The binder, a nanobody, covers a surface of bacterial excisionase made of an exposed loop and neighboring helices, where acidic side chains lie among hydrophobic ones. All structures and binding effects here are computed, and only experiments could confirm them.

Target sequence: MLEWVTIQKLAGESGYTVAALRAKISRGDFIEGYHWRKSRDGRVQFKIEAYNEWVSGERLELKSVATA

Starting nanobody: QVQLQESGGGLVQAGGSLRLSCAASGNTSSIVAVGWYRQAPGKERELVASITSDGGTNYADSVKGRFTISRDNAKNTVYLQMNSLKPEDTAVYYCAAFPRVPSPRNPGRKVLYRYWGQGTQVTVSS

The predicted pose of the binder on its target:
Amino acid sequence: MLEWVTIQKLAGESGYTVAALRAKISRGDFIEGYHWRKSRDGRVQFKIEAYNEWVSGERLELKSVATA
Amino acid sequence: QVQLQESGGGLVQAGGSLRLSCAASGNTSSIVAVGWYRQAPGKERELVASITSDGGTNYADSVKGRFTISRDNAKNTVYLQMNSLKPEDTAVYYCAAFPRVPSPRNPGRKVLYRYWGQGTQVTVSS
């Protein structure tokens, strides 16, 4: 089984459009070097494990507490 | 538990520079990425720059060549150097840290959290 898929394949498997996935990249929901990277031919590749972690996360938006 | 302290915002003339700092404390060893985000009034928050623990960086097209993200591991601090500032860079800038930790629901798996700082205002006057 592949560990990395193109954005087009991920869209087909996940039900998101390619445009929706690119918007999530722009908003910073998916981090380059963790969720996705560019392959040698310049195409965006997603790590399937990291995508699935994102899907299964239920809370991710936590507020840090600054001291003093 | 991760605490973030942002600093370095302020008012600056167009063409000027600012350096933002994001100091992390607490359980910092699990952090695999840090990102700077910004949100202008009436707009969605957008990623400005990110840096991974292995040093990989990424930038929004609108800031490439003007902004530089860097990390000082000894201080657990990530910087955003903002040069050639424009009025459209005016926004609240947020630091976010991404620890990867075992899932509380399923400890055999890891999950990536996003902890937000409180934001620092950057205002660029024309």

Numbering is sequential along each chain, not by an antibody scheme. The binder's CDR3 supplies the salt bridges, while CDR1, CDR2 and framework residues help cover the target loop around Gly28 to Tyr34. Each design is made from, and compared with, the working design: the best so far, initially the starting nanobody.

## Design 1

Arg100 to Tyr, Lys110 to Asn and Leu112 to Phe are together predicted to be strongly deleterious. The model cannot place this binder reliably. Tyrosine cannot replace Arg100's salt bridges to target Glu49 and Glu53, a plausible cause.

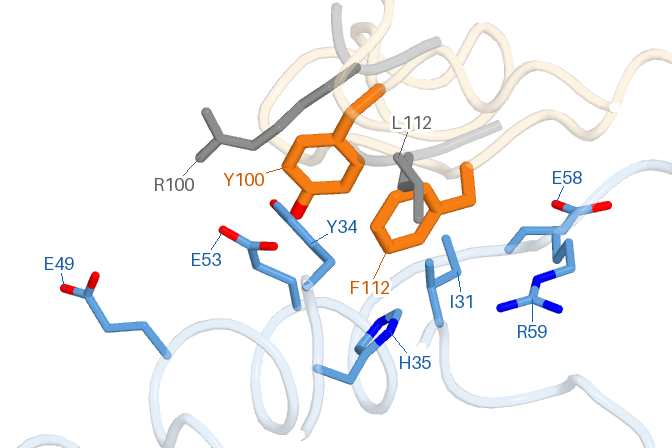
Leu112 to Phe and Arg100 to Tyr are shown near target Tyr34, Glu49 and Glu53, with old side chains gray, new ones orange and target residues blue. Here and below, any dashes link polar atoms that lie close in one sampled model; the discussion ignores those that don't recur across predictions.

## Design 2

With Asn58 to Lys and Arg109 to Tyr, the nanobody is far less likely to bind, by the model. Originally Asn58 rests against target Glu32, and Arg109 grazes target Ser56. No dependable complex emerges, and these modest contacts do not explain why.

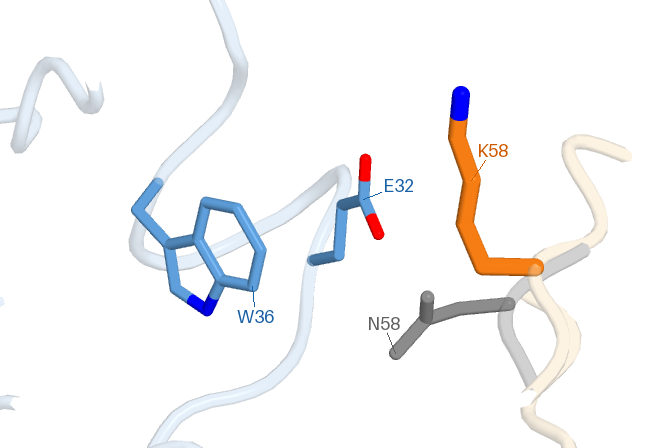
Asn58 to Lys is shown beside target Glu32 and Trp36.

## Design 3

Arg105 to Leu with Leu112 to Thr is predicted to be neutral. The binder shifts, and position 112 trades target Tyr34 for Leu60. Binder Ala33 gains packing on target Ile31, while Arg100 loses its bridge to target Glu49. Such changes may cancel, and neither substitution is kept.

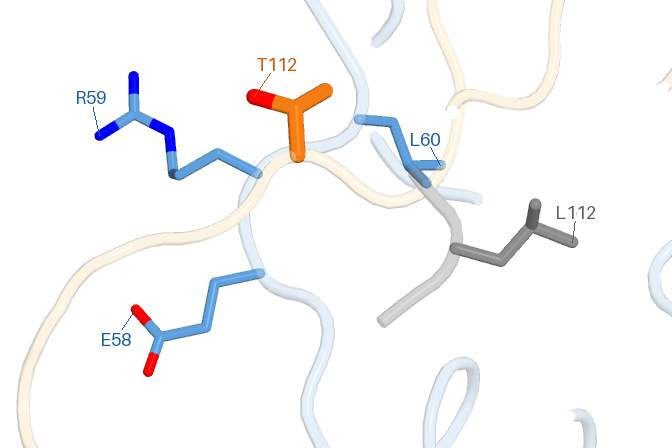
Leu112 to Thr is shown near target Leu60, with the old binder overlaid on the new pose.

## Design 4

Combining Phe98 to Asn, Leu112 to Arg and Arg114 to Pro is predicted to impair binding severely. No convincing placement is found. Proline lacks both the charge that pairs Arg114 with target Asp29 and Glu61 and a backbone hydrogen-bond donor, though the other substitutions may also hurt.

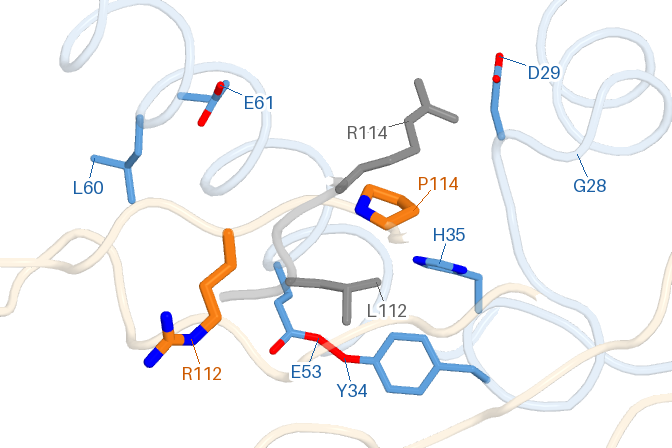
Arg114 to Pro and Leu112 to Arg appear with target Asp29, Tyr34 and Glu61.

## Design 5

Phe98 to Lys and Arg100 to Asn make binding much less likely, by the model. The binder's position becomes uncertain, perhaps because it gives up both the ring against target Ile31 and the charge facing target Glu49 and Glu53.

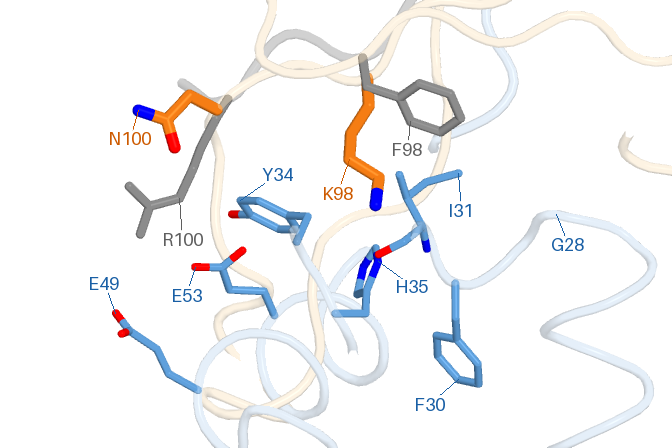
Arg100 to Asn and Phe98 to Lys are overlaid on the earlier pose, near target Ile31, Glu49 and Glu53.

## Design 6

Phe98 to Gln plus Leu112 to Trp is predicted to be deleterious. Both new side chains touch target Ile31, but the binder moves, and its Tyr37 loses a hydrogen bond to the backbone of target Gly28. Tryptophan may be too bulky for leucine's place against target Tyr34.

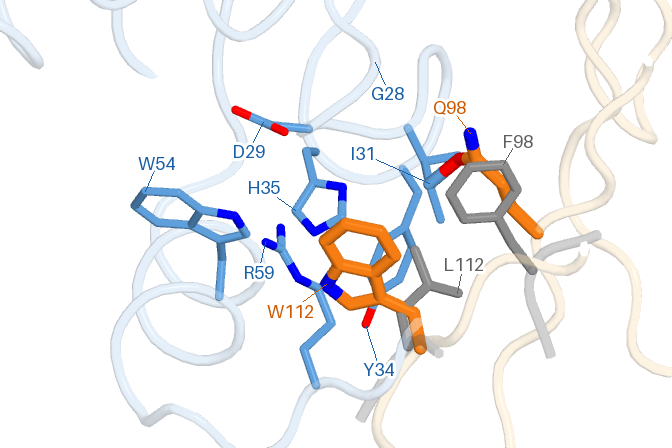
Leu112 to Trp and Phe98 to Gln appear near target Ile31 and Tyr34.

## Design 7

For Ala33 to Lys, Arg100 to Gly and Arg109 to Phe, the predicted effect is highly deleterious. The complex is left unresolved. Binder Ala33 and Arg109 only brush the target beforehand, so losing Arg100's salt bridges is the readiest explanation.

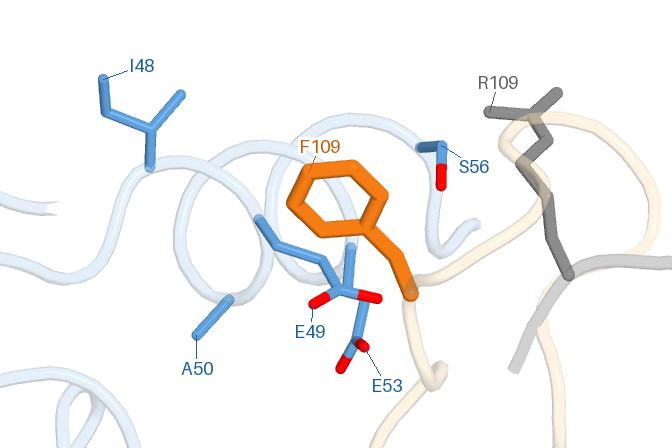
Arg109 to Phe is overlaid on the earlier pose, near target Glu53 and Ser56.

## Design 8

Asp54 to Tyr, Leu112 to Ile and Tyr113 to Arg are predicted to impair binding greatly. Binder Asp54 has no steady contact to lose, whereas Leu112 and Tyr113 lie against target Tyr34 and Leu60. That hydrophobic packing may suffer, but no reliable structure shows it.

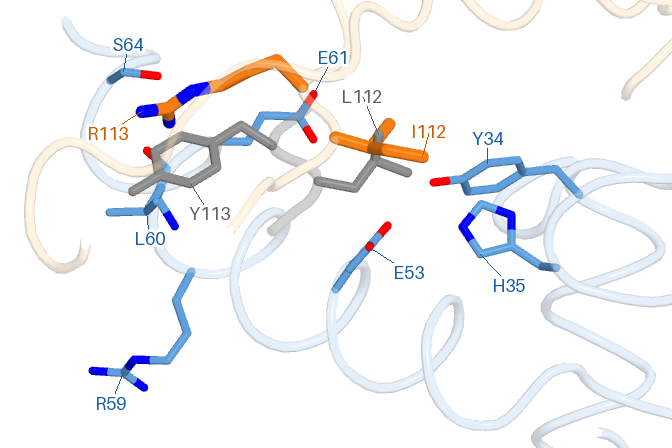
Leu112 to Ile and Tyr113 to Arg are shown with target Tyr34 and Leu60.

## Design 9

A nanobody carrying Thr52 to Arg and Leu112 to Glu is far less likely to bind, by the model. It finds no clear docking position. Charged side chains may fit poorly where threonine and leucine meet target Gly33 and Tyr34, and nearby target Glu53 could repel the glutamate.

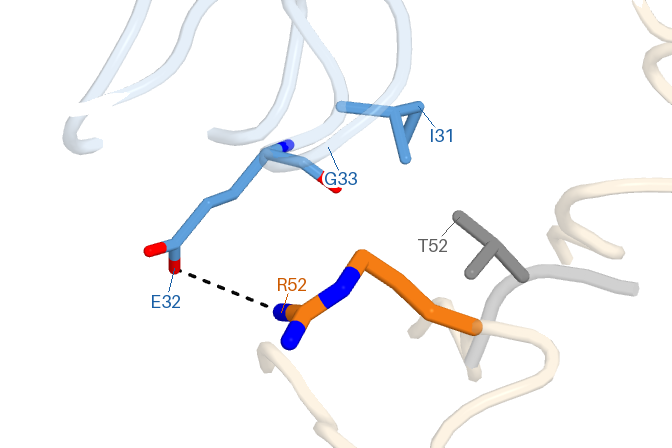
Thr52 to Arg appears beside target Ile31, Glu32 and Gly33.

## Design 10

Phe98 to His with Arg100 to Gly is predicted to be severely deleterious. The binding geometry is uncertain. Histidine keeps a ring available for target Ile31, but glycine offers nothing to target Glu49 and Glu53, again suggesting that the arginine matters.

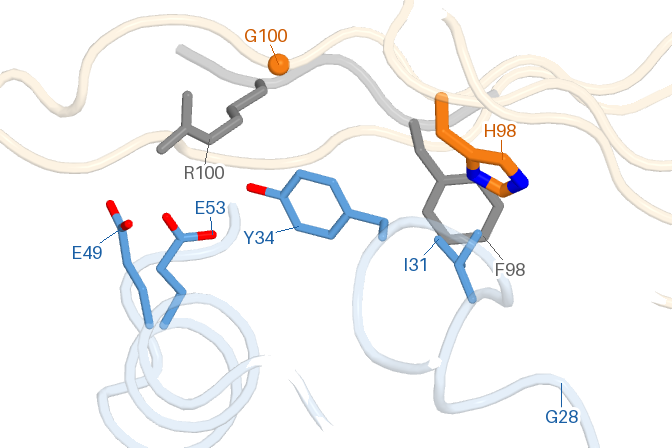
Arg100 to Gly and Phe98 to His are drawn with target Ile31, Glu49 and Glu53.

## Design 11

Together, Asp54 to Glu, Arg105 to Leu and Leu112 to Ile are predicted to impair binding sharply. No trustworthy complex results. Of the replaced residues, only Leu112 packs firmly, on target Tyr34, and Leu105 is tolerated in design 3. The contacts leave so large an effect unexplained.

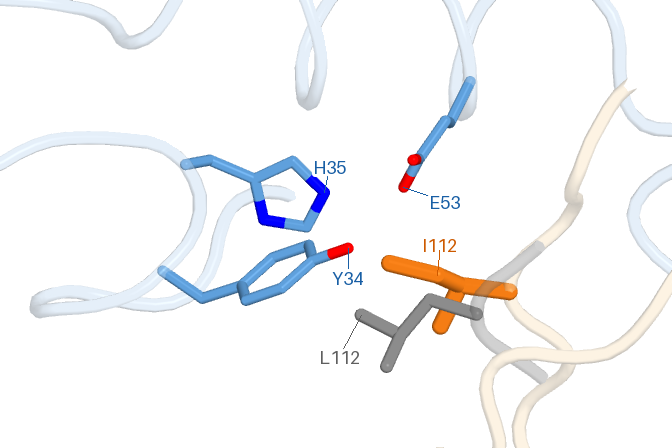
Leu112 to Ile is shown near target Tyr34, His35 and Glu53.

## Design 12

Arg100 to Leu, Leu112 to Pro and Tyr113 to Leu make the design less likely to bind, by the model. In a shifted complex, binder Leu100 and Pro112 still touch target Tyr34, but position 100 forms no salt bridges and position 113 leaves target Leu60. The remaining packing apparently cannot compensate.

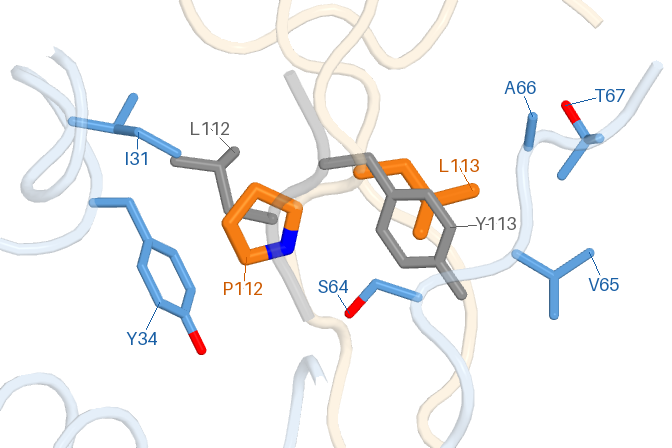
Tyr113 to Leu and Leu112 to Pro appear with target Ile31, Tyr34 and Ser64, the old binder overlaid on the new pose.

## Design 13

Thr28 to Ile with Asn58 to Lys is predicted to be deleterious. Binder position 28 has no steady contact either way, while Lys58 only grazes target Glu32 despite their opposite charges. Alongside design 2, this suggests asparagine fits better there.

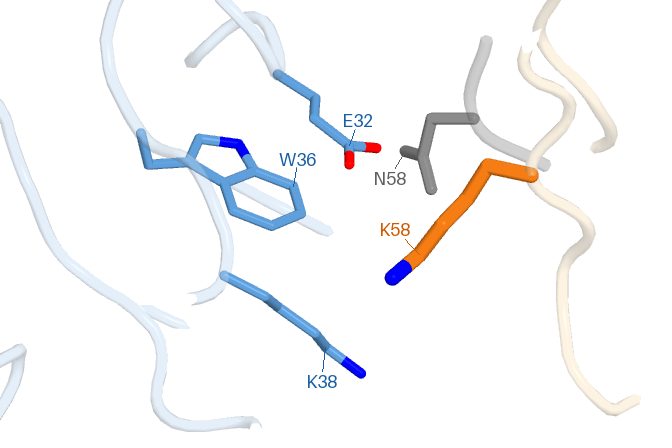
Asn58 to Lys is drawn with target Glu32, Trp36 and Lys38.

## Design 14

Gly56 to Ile with Leu112 to Val is predicted to improve binding. Binder Ile56 adds packing on target Gly33. Val112 stays against target Tyr34 and also meets target Glu53, forming a backbone-to-backbone hydrogen bond, perhaps because a shorter side chain lets the chains approach. Either substitution could be responsible, and both enter the working design.

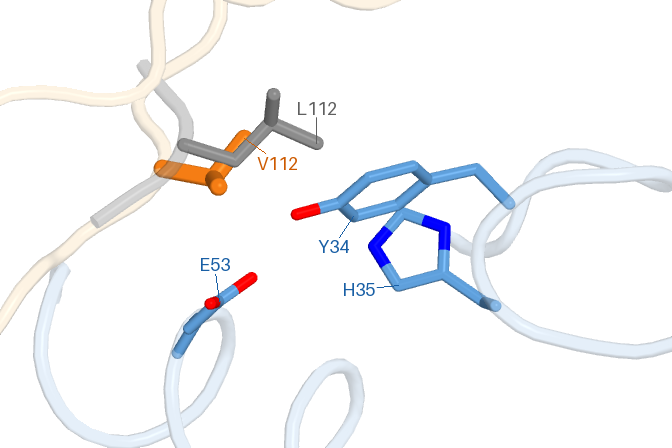
Leu112 to Val is shown near target Tyr34, His35 and Glu53.

## Design 15

Tyr113 to Asn and Arg114 to Lys are predicted to impair binding. The binder shifts, and position 113 loses target Leu60 and Leu62. Lys114 retains the salt bridge to target Asp29, but not the bridge to Glu61 or the hydrogen bond to Gly28. Charge alone seems unable to replace arginine's branched, hydrogen-bonding tip.

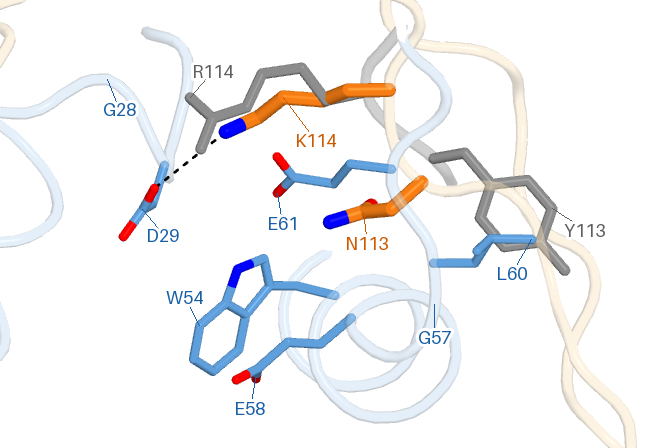
Arg114 to Lys and Tyr113 to Asn appear with target Asp29, Leu60 and Glu61.

## Design 16

With Arg100 to His and Val112 to Arg, binding is less likely, by the model. His100, shorter and mostly uncharged, forms no salt bridges to target Glu49 or Glu53. As the binder shifts, Arg112 settles on target Leu60, giving up valine's contacts with Tyr34 and Glu53. Both losses probably contribute.

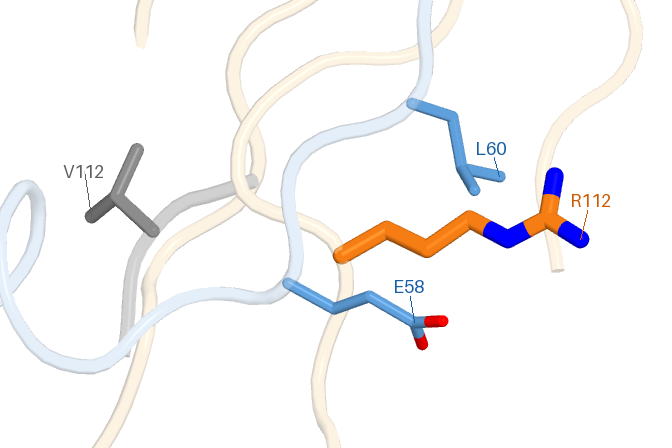
Val112 to Arg is shown near target Glu58 and Leu60, with the old binder overlaid on the new pose.

## Design 17

Pro99 to Val, Arg105 to Leu and Tyr115 to Gln are predicted to be strongly beneficial. Binder positions 99 and 105 have no steady contacts before or after, and position 115 exchanges packing on target Leu62 for a light touch on Ser64. The benefit may be indirect, with proline's removal letting CDR3 settle: Phe98 gains target His35, Tyr113 packs against target Glu61, and Arg114 adds a backbone hydrogen bond to that glutamate. No substitution is isolated, and all three are kept.

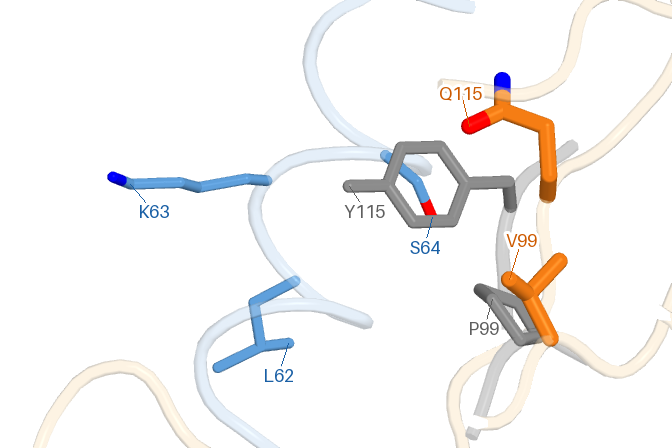
Tyr115 to Gln and Pro99 to Val are shown with target Leu62, Lys63 and Ser64.

## The resulting nanobody

Design 17 is the best overall and, by the model, far more likely to bind than the start. It carries Gly56 to Ile, Pro99 to Val, Arg105 to Leu, Leu112 to Val and Tyr115 to Gln, and its interface is predicted with confidence.

Final sequence: QVQLQESGGGLVQAGGSLRLSCAASGNTSSIVAVGWYRQAPGKERELVASITSDGITNYADSVKGRFTISRDNAKNTVYLQMNSLKPEDTAVYYCAAFVRVPSPLNPGRKVVYRQWGQGTQVTVSS

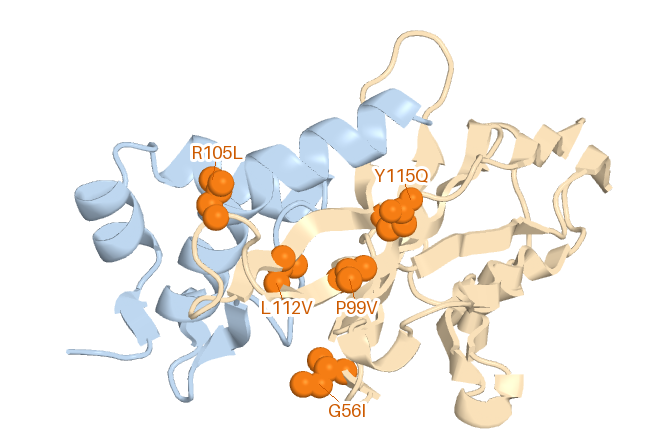
The whole complex is shown with the target pale blue, the binder pale orange and side chains that differ from the start as orange spheres.

## What this target wants

The predictions favor arginine at binder position 100, facing target Glu49 and Glu53, and at 114, facing target Asp29 and Glu61. Every design replacing either is predicted to bind less well, although each also carries other substitutions.

They also favor hydrophobic packing: binder Phe98 on target Ile31 and His35, Tyr113 on target Leu60, Ile56 on target Gly33, and a compact valine at 112 against target Tyr34 and Glu53. Valine at 99, leucine at 105 and glutamine at 115 are favored as a set, despite little direct contact.

By the model, the choices to avoid are polar replacements for Phe98, loss of the ring at 113, long basic side chains at 52 or 58, and aromatic or charged residues at 112, where even isoleucine appears only in disfavored designs.